User: This site sets an awkward chemical problem. Greasy isoleucines sit beside lysines, aspartates and a glutamate, so an antibody has to cover oily surface while answering charges of both signs. The target is a DUF2187 domain-containing protein from Eubacterium, and the binder is an antibody Fv.
Target sequence: MTMTEFDKLKIGDEVVLNGHCKRNAGVHCTVISIDGFNRTVDIQTVNNEPIYISCGNKTGIKTIWNTFSYQSINLA
Starting VH and VL sequences: VH: QVQLKESGPGLVAPSQSLSITCTVSGFSLTKLIVHWVRQPPGKGLEWLGMMTAGGYTVYNSALKSRLSISKDNSKSQVFLKMNSLQTDDTAMYYCASNYVESDAYLEYWGQGTSVTVSS VL: DIVMTQSPSSLAMSVGQKVTMNCKSSQSVFSSNKGINYLAWYQQKPGQSPKLLIYFASTRYSGVPDRFIGSGSGTDFTLTISSVEAEDLADYFCQQYYRLPLTFGGGTKVEIK

Folding the sequences together gives this model.
């Protein structure tokens, strides 16, 4: 999302992971907290859908919550 | 003009399940975030979780294994289910809401429904 | 989780006196890029549900009398009742909405003597 879109986010908003990490692309998430200074969000995936902890990680480790920059998410 | 009203069983035996219904009127449930909050007698407020406008949930991690929140937009109702009740789950249970366009300060509250868990 | 701590736990005042109560968060609830404190205050009269008084630390909710004054920033917040009235007999709670889970202070009980 753009910086302007990010600056309008609130906790409880729904976002979707974009194609920056194609392994996680299209996963819907709920905003848990917002770091306005770094423009990052903590998220929890909807319905506990598992996501990879990093884009380059080949170990297959998955989680249902992580931190993403505004560049990695879109409005749902 | 958003109005919330909780309806619950009143008395529940230990180890049984609690089901509470929050009926919303005066505004579309599709544009509200609905929260569940409880208050033990003479004590403070504990947030249990929420239902997003899009139909997803976030739970208080301390209670997550026992909680389920769902909604029916056509009936304008939000449901709380809690399993494995114990006597310390005795509390007033509230639903509260904020507009999806607002931050999570709780603008509207139901009257609450009293739940007693007795052995 | 952000822990909210209120003080005092209770107080008693005569009508017309100034009431001051404090709320402290375990971490900052201030957004520097928005210039906003994510802090609300609620009033709960005996036998009633909570009622929103103040949001964004200092903005009075619609219909809330001017005697209710919210102040502070970051981690330290104050609710002041400039001249307390008999109808202000209640428990008062702060709440943060900076992050989930939403968390409340333990409350300040205000009694009128």
Where does the starting design touch the target?

Expert: Everything here, structures and outcomes alike, is a model's prediction; nothing has been measured. Numbering runs sequentially along each chain, with H: and L: marking the antibody's residues.

In the modelled complex, H:Y56 lies against the target's E14 and V46, and H:V58 covers T30 and I32. H:D103 sits on K10, and H:A104 on I11. From the light chain, L:L100 covers I11 and I32, L:R99 forms a salt bridge with D42, and L:N33 and L:K34 hydrogen-bond around D7. This is the first template.

User: Take H:G54A, H:S102G, H:D103Y and L:L102F together. How does that design fare?

Expert: It ranks far worse, so the template stays. In the template, H:D103 rests on the target's K10 with H:S102 close by, H:G54 grazes E14, and L:L102 grazes I11. With the swaps, the model no longer places the antibody confidently, so there are no new contacts to read. Losing the acid opposite a lysine may contribute, but four swaps moved at once.

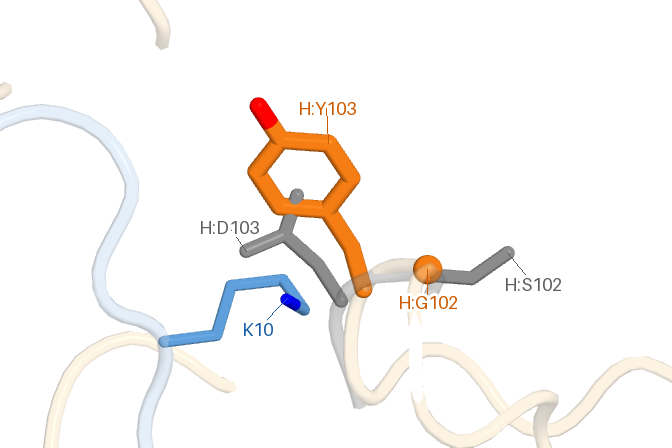
Close-up of H:D103Y and H:S102G by the target's K10, laid onto the template's pose, with old side chains gray, new ones orange and the target's residue blue. The close-ups each come from a single predicted structure, whose polar contacts are dashed; the text counts only contacts that most of the models share.

User: Now H:E101D, H:D103R, L:S32K and L:Y97K, again on the starting template?

Expert: This design is far less likely to bind, by the model. H:E101 and H:D103 both sit near the target's K10, L:S32 is close to F37, and L:Y97 is close to I11. No dependable placement survives. H:D103R points a positive charge at a lysine, a plausible source of repulsion, though the other swaps could matter as much.

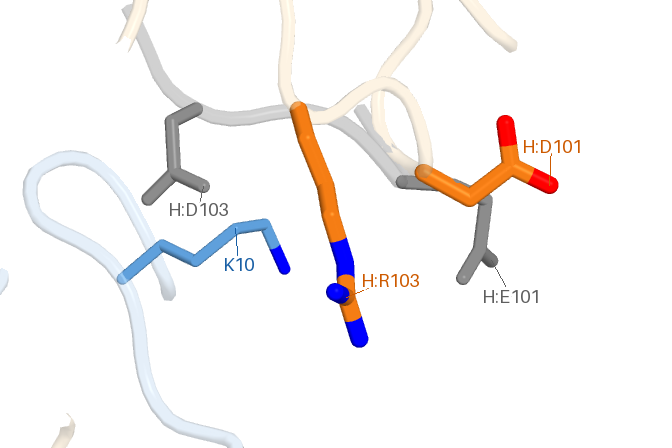
Close-up of H:E101D and H:D103R by the target's K10, laid onto the template's pose.

User: What about H:E101W, H:D103Q, L:K34D and L:Y97W?

Expert: It comes out far behind in the prediction. The template's L:K34 packs on the target's D7 and hydrogen-bonds to the backbone of D7 and L9; the other three positions lie near K10 or I11. The new interface can't be read with confidence. L:K34D would set acid against acid at D7, which probably doesn't help, but its share can't be separated out.

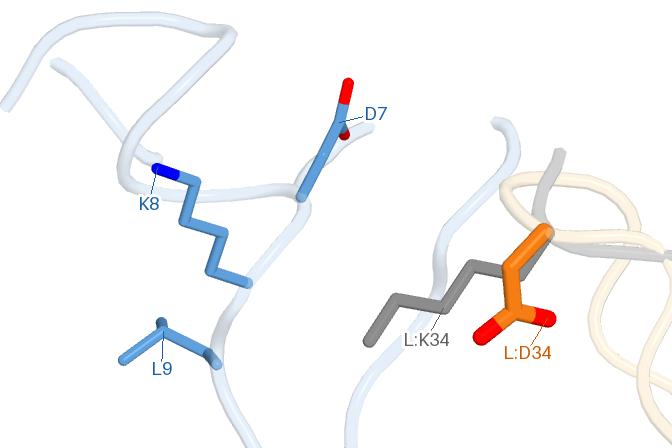
Close-up of L:K34D by the target's D7, K8 and L9, laid onto the template's pose.

User: And L:Y97R by itself?

Expert: Predicted affinity decreases sharply, and here a single swap is responsible. L:Y97 makes only slight contact with the target's I11, yet replacing it costs the model its confident placement. A likely reason is that arginine trades an aromatic ring for a charge beside an oily isoleucine.

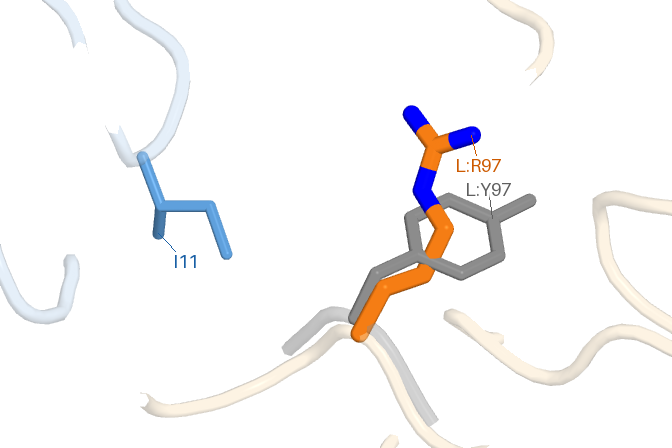
Close-up of L:Y97R by the target's I11, laid onto the template's pose.

User: Next, H:V58A, H:E101K, H:D103P and L:K34G?

Expert: This is a far poorer predicted binder. H:V58 covers the target's T30 and I32, H:D103 sits on K10 with H:E101 nearby, and L:K34 holds D7 and L9. The swaps leave no trustworthy view of the interface. Alanine and glycine offer less side chain to cover the target, which may be part of the trouble, but no one swap can be blamed.

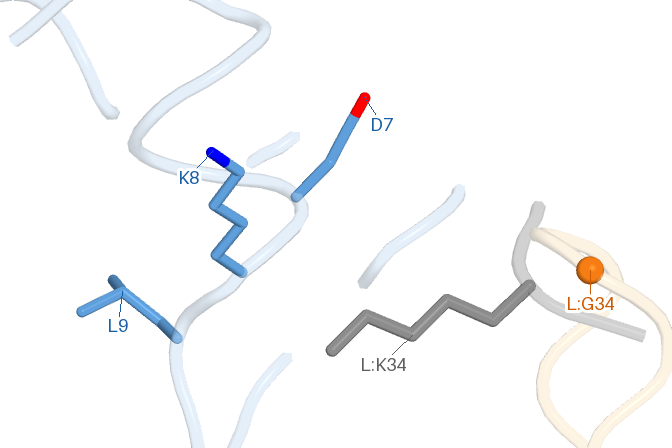
Close-up of L:K34G by the target's D7, K8 and L9, laid onto the template's pose.

User: Try L:L100T alone.

Expert: It ranks worse, though not by the wide margin of the designs so far. L:L100 packs on the target's I11 and I32 and also pairs backbone to backbone with I32. The threonine version isn't placed confidently. Threonine is smaller and more polar, so it probably covers the two isoleucines less well.

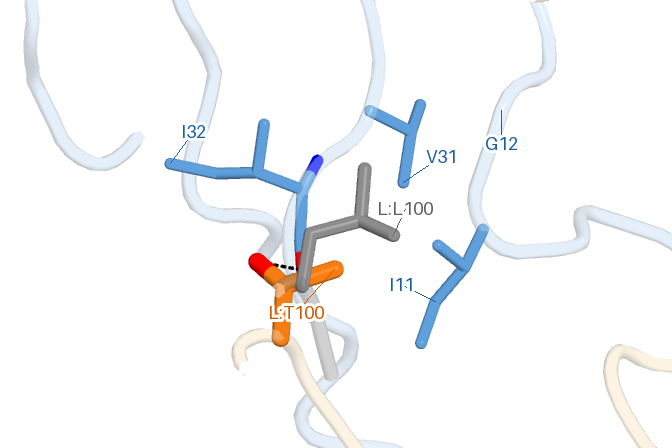
Close-up of L:L100T by the target's I11, G12, V31 and I32.

User: And L:K34R alone?

Expert: This one ranks better and becomes the template, so L:R34 is carried forward. Oddly, its own contacts loosen: lysine's hydrogen bonds to the backbone of D7 and L9 give way to light touches on D7, L9 and K10. Elsewhere, H:I33 now packs on the target's G12, and the side chain of L:Y98 hydrogen-bonds to the backbone of I34. The positive charge is kept, but the contacts don't really explain the gain.

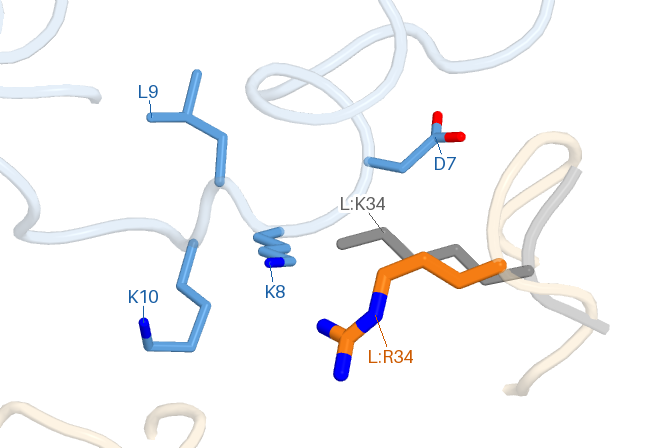
Close-up of L:K34R by the target's D7, K8, L9 and K10.

User: On that template, H:E101Y, L:R34F, L:Y98L and L:L100M?

Expert: The design comes out far behind, and the template holds. At stake are L:R34 near the target's D7, L:Y98's hydrogen bond to the backbone of I34, L:L100's cover over I11 and I32, and H:E101 near K10. None can be traced confidently afterwards. L:Y98L cannot make tyrosine's side-chain hydrogen bond, and L:R34F drops a positive charge near an acid; either could hurt.

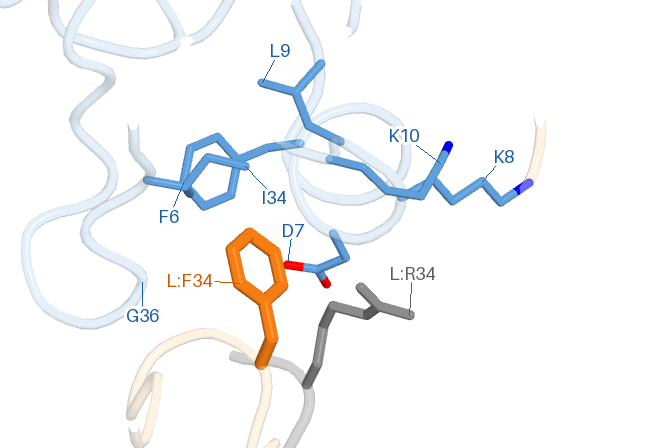
Close-up of L:R34F by the target's F6, D7, K8, L9, K10, I34 and G36, laid onto the template's pose.

User: Then H:I33Y, H:N98Q, H:V100K and H:S102R?

Expert: It is far more likely to bind, by the model, and all four swaps enter the template. H:Y33 still packs on the target's G12 and adds a hydrogen bond to its backbone. H:K100 and H:R102 stay loosely near K10, while H:Q98 has no steady contact. Around them, H:T52 now packs on E14 and H:Y56 hydrogen-bonds to H28, though L:Y98 gives up its bond to I34. Tyrosine's added polar group is a reasonable part of the explanation, but the swaps arrived together.

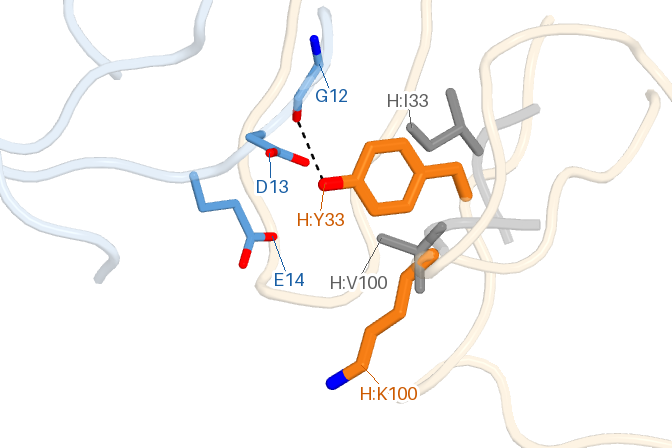
Close-up of H:I33Y and H:V100K by the target's G12, D13 and E14.

User: From there, H:G54S, H:Y56F, L:R99L and L:L100E?

Expert: Predicted affinity falls far below the template's. H:G54's backbone hydrogen-bonds to the target's E14, H:Y56 packs around E14, H28, C29 and V46, L:R99 bridges to D42, and L:L100 covers I11 and I32. The changed complex has no reliable placement. L:L100E would put a charge on oily isoleucines, a likely penalty, though the loss belongs to the group.

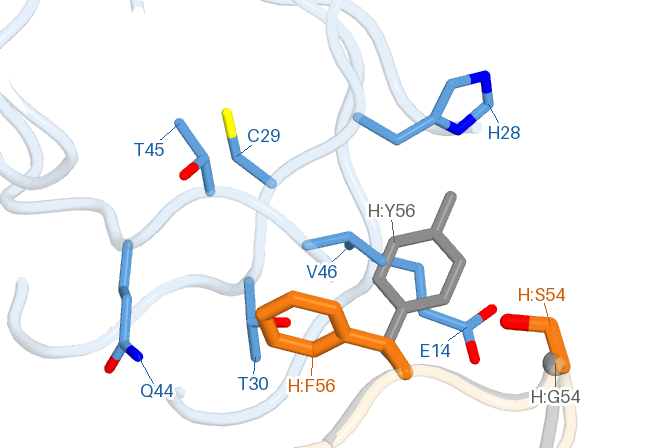
Close-up of H:Y56F and H:G54S by the target's E14, H28, C29, T30, Q44, T45 and V46, laid onto the template's pose.

User: L:L102F came up earlier in a group. What does it do alone?

Expert: Alone, it ranks far worse. L:L102 only grazes the target's I11, but with phenylalanine there the model has no confident placement. Both side chains are oily, so polarity isn't the issue; the bulkier ring may simply fit poorly.

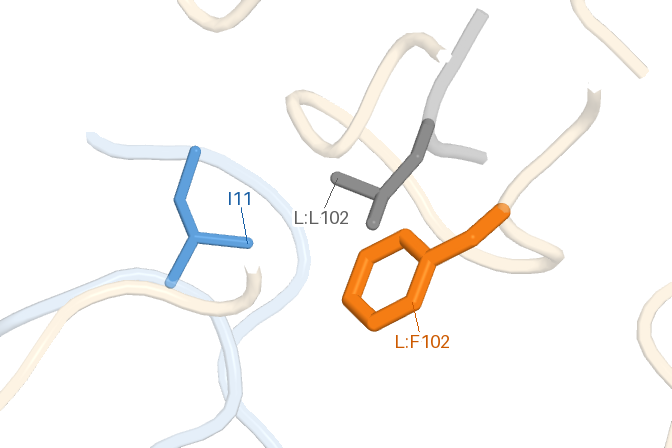
Close-up of L:L102F by the target's I11.

User: Now H:G54R, L:I36K, L:Y38M and L:R99K?

Expert: This is a better predicted binder, and all four swaps join the template. H:R54 keeps the backbone hydrogen bond to the target's E14 and adds a salt bridge to it, along with contact to A76. L:K99 still packs on S33 but no longer bridges to D42. L:K36 and L:M38 have no steady contact. Arginine's charge facing a glutamate is the most readable benefit, though no design tests it alone.

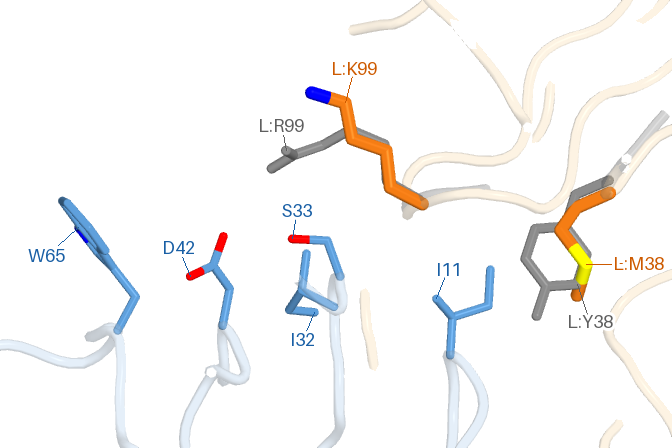
Close-up of L:R99K and L:Y38M by the target's I11, I32, S33, D42 and W65.

User: Next, H:Y33H, H:E101D, H:R102Y and L:S31A?

Expert: It ranks worse, and the template is unchanged. H:Y33 packs on the target's G12 and E14 and hydrogen-bonds to G12's backbone; H:H33 only brushes G12. H:T52 and H:A53 also let go of E14, while L:Y98 regains its bond to I34's backbone. H:D101 and H:Y102 stay loosely near K10, and L:A31 touches nothing steadily. The smaller ring at H:33 probably covers less, but the other swaps share the result.

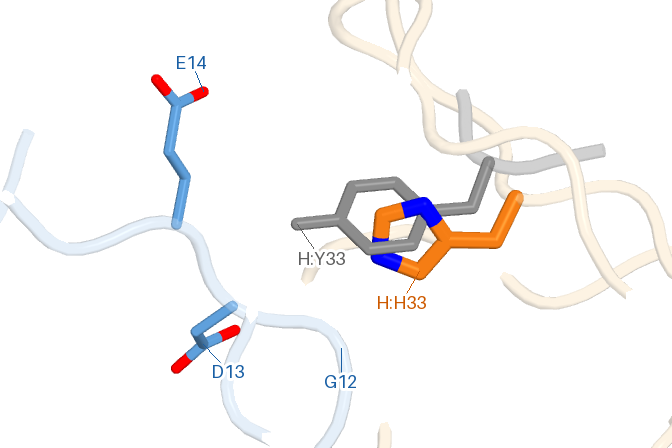
Close-up of H:Y33H by the target's G12, D13 and E14.

User: How about H:T52Y alone?

Expert: The design comes out far behind, despite plenty of new contacts. H:T52 packs on and hydrogen-bonds to the target's E14. H:Y52 instead reaches G12, D13 and T30, and H:Y33 loses its hold on G12 and E14. The larger side chain seems to take over a neighbor's place rather than add to the interface.

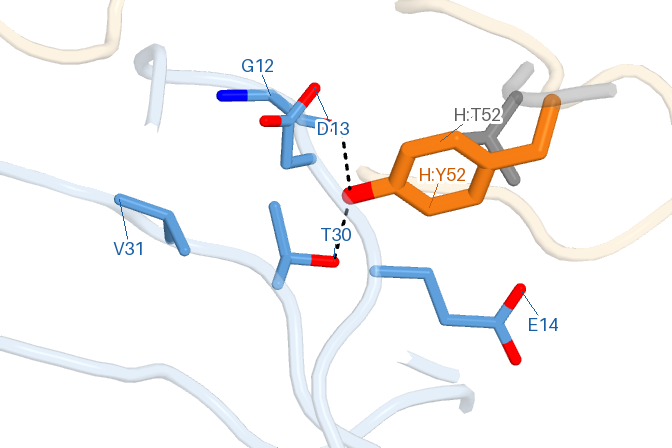
Close-up of H:T52Y by the target's G12, D13, E14, T30 and V31.

User: And H:R54K, H:V58S, H:E101F and L:N33T?

Expert: By the model, this one is far less likely to bind. H:K54 keeps a hydrogen bond to the backbone of the target's A76 but loses E14, salt bridge included. H:S58 merely brushes T30, where valine covered T30 and I32. L:T33 gives up asparagine's hydrogen bonds to the backbone of F6 and L9. H:F101 stays loosely near K10, and H:Y33 moves off G12 and E14 toward K10 and D13. Small, polar serine is probably a poor cover for I32, but the damage is spread over several positions.

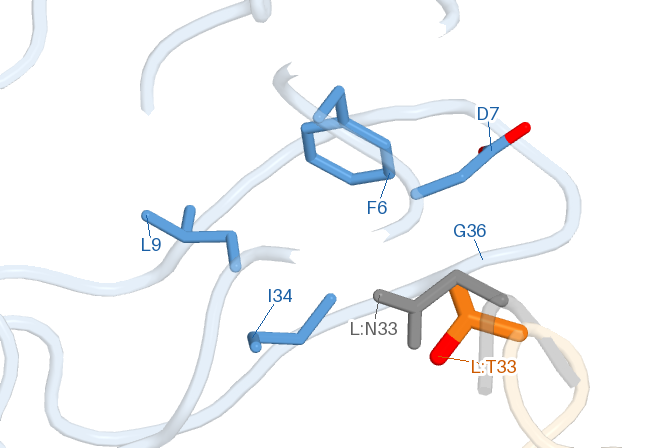
Close-up of L:N33T by the target's F6, D7, L9, I34 and G36.

User: L:Y97P alone?

Expert: It is a far poorer predicted binder. Proline still lies lightly against the target's I11, as tyrosine does. The changes appear elsewhere: H:Y33 no longer packs on E14, H:A104 leaves I11, and L:R34 leaves K8. Proline is rigid and lacks the aromatic ring, so it may disturb the loop, but the contacts don't settle how.

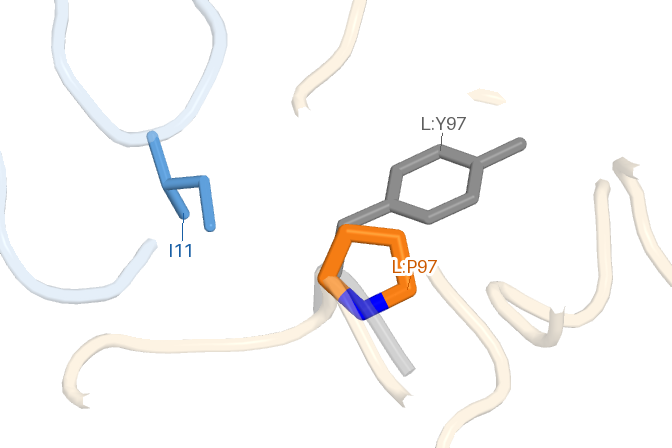
Close-up of L:Y97P by the target's I11.

User: And H:Y33E, H:A53S, L:K99L and L:L100V?

Expert: Predicted affinity decreases sharply, and the template stands. H:Y33 holds the target's G12 and E14, H:A53's backbone bonds to E14, L:K99 packs on S33, and L:L100 covers I11 and I32. The model can't place the new version confidently. H:Y33E would bring an acid up to E14, a likely clash of charge, though it isn't tested apart from the rest.

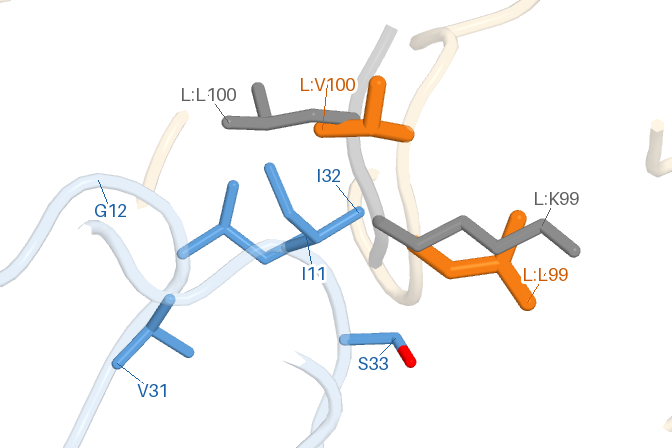
Close-up of L:L100V and L:K99L by the target's I11, G12, V31, I32 and S33.

User: Which design is best overall, and what does this target want from a binder?

Expert: The best is the template set by H:G54R, L:I36K, L:Y38M and L:R99K, which also carries L:K34R, H:I33Y, H:N98Q, H:V100K and H:S102R. It ranks far better than the start.
Final VH and VL sequences: VH: QVQLKESGPGLVAPSQSLSITCTVSGFSLTKLYVHWVRQPPGKGLEWLGMMTARGYTVYNSALKSRLSISKDNSKSQVFLKMNSLQTDDTAMYYCASQYKERDAYLEYWGQGTSVTVSS VL: DIVMTQSPSSLAMSVGQKVTMNCKSSQSVFSSNRGKNMLAWYQQKPGQSPKLLIYFASTRYSGVPDRFIGSGSGTDFTLTISSVEAEDLADYFCQQYYKLPLTFGGGTKVEIK

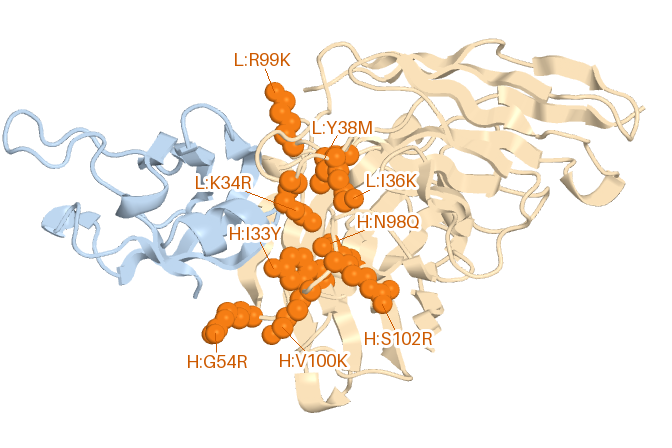
The whole final complex, with the target pale blue, the binder pale orange, and side chains that differ from the start shown as orange spheres.

The predictions favor oily cover over the target's I11 and I32. L:L100 does most of this: threonine alone ranks worse, and methionine, glutamate and valine appear only in losing groups. H:V58 helps over T30 and I32, with alanine and serine likewise seen only in losing groups.

Around E14, they favor a tyrosine at H:33, a compact threonine at H:52, a positive arginine at H:54 and a tyrosine at H:56 that also reaches H28. Only the threonine is backed by a single swap, H:T52Y. An acid facing E14 looks unwise, on grouped evidence.

Near D7 and K8, arginine at L:34 beats lysine in a direct test, and L:N33 contributes hydrogen bonds to the backbone of F6 and L9. Near K10, every replacement of H:D103 sits in a losing group, so keeping the acid is the cautious choice; still, H:K100 and H:R102 are tolerated there, so charge matching isn't a strict rule.

Finally, light contact doesn't mean freedom to change. L:Y97 and L:L102 barely meet I11, yet L:Y97R, L:Y97P and L:L102F each rank far worse alone. The predictions favor leaving both as they are.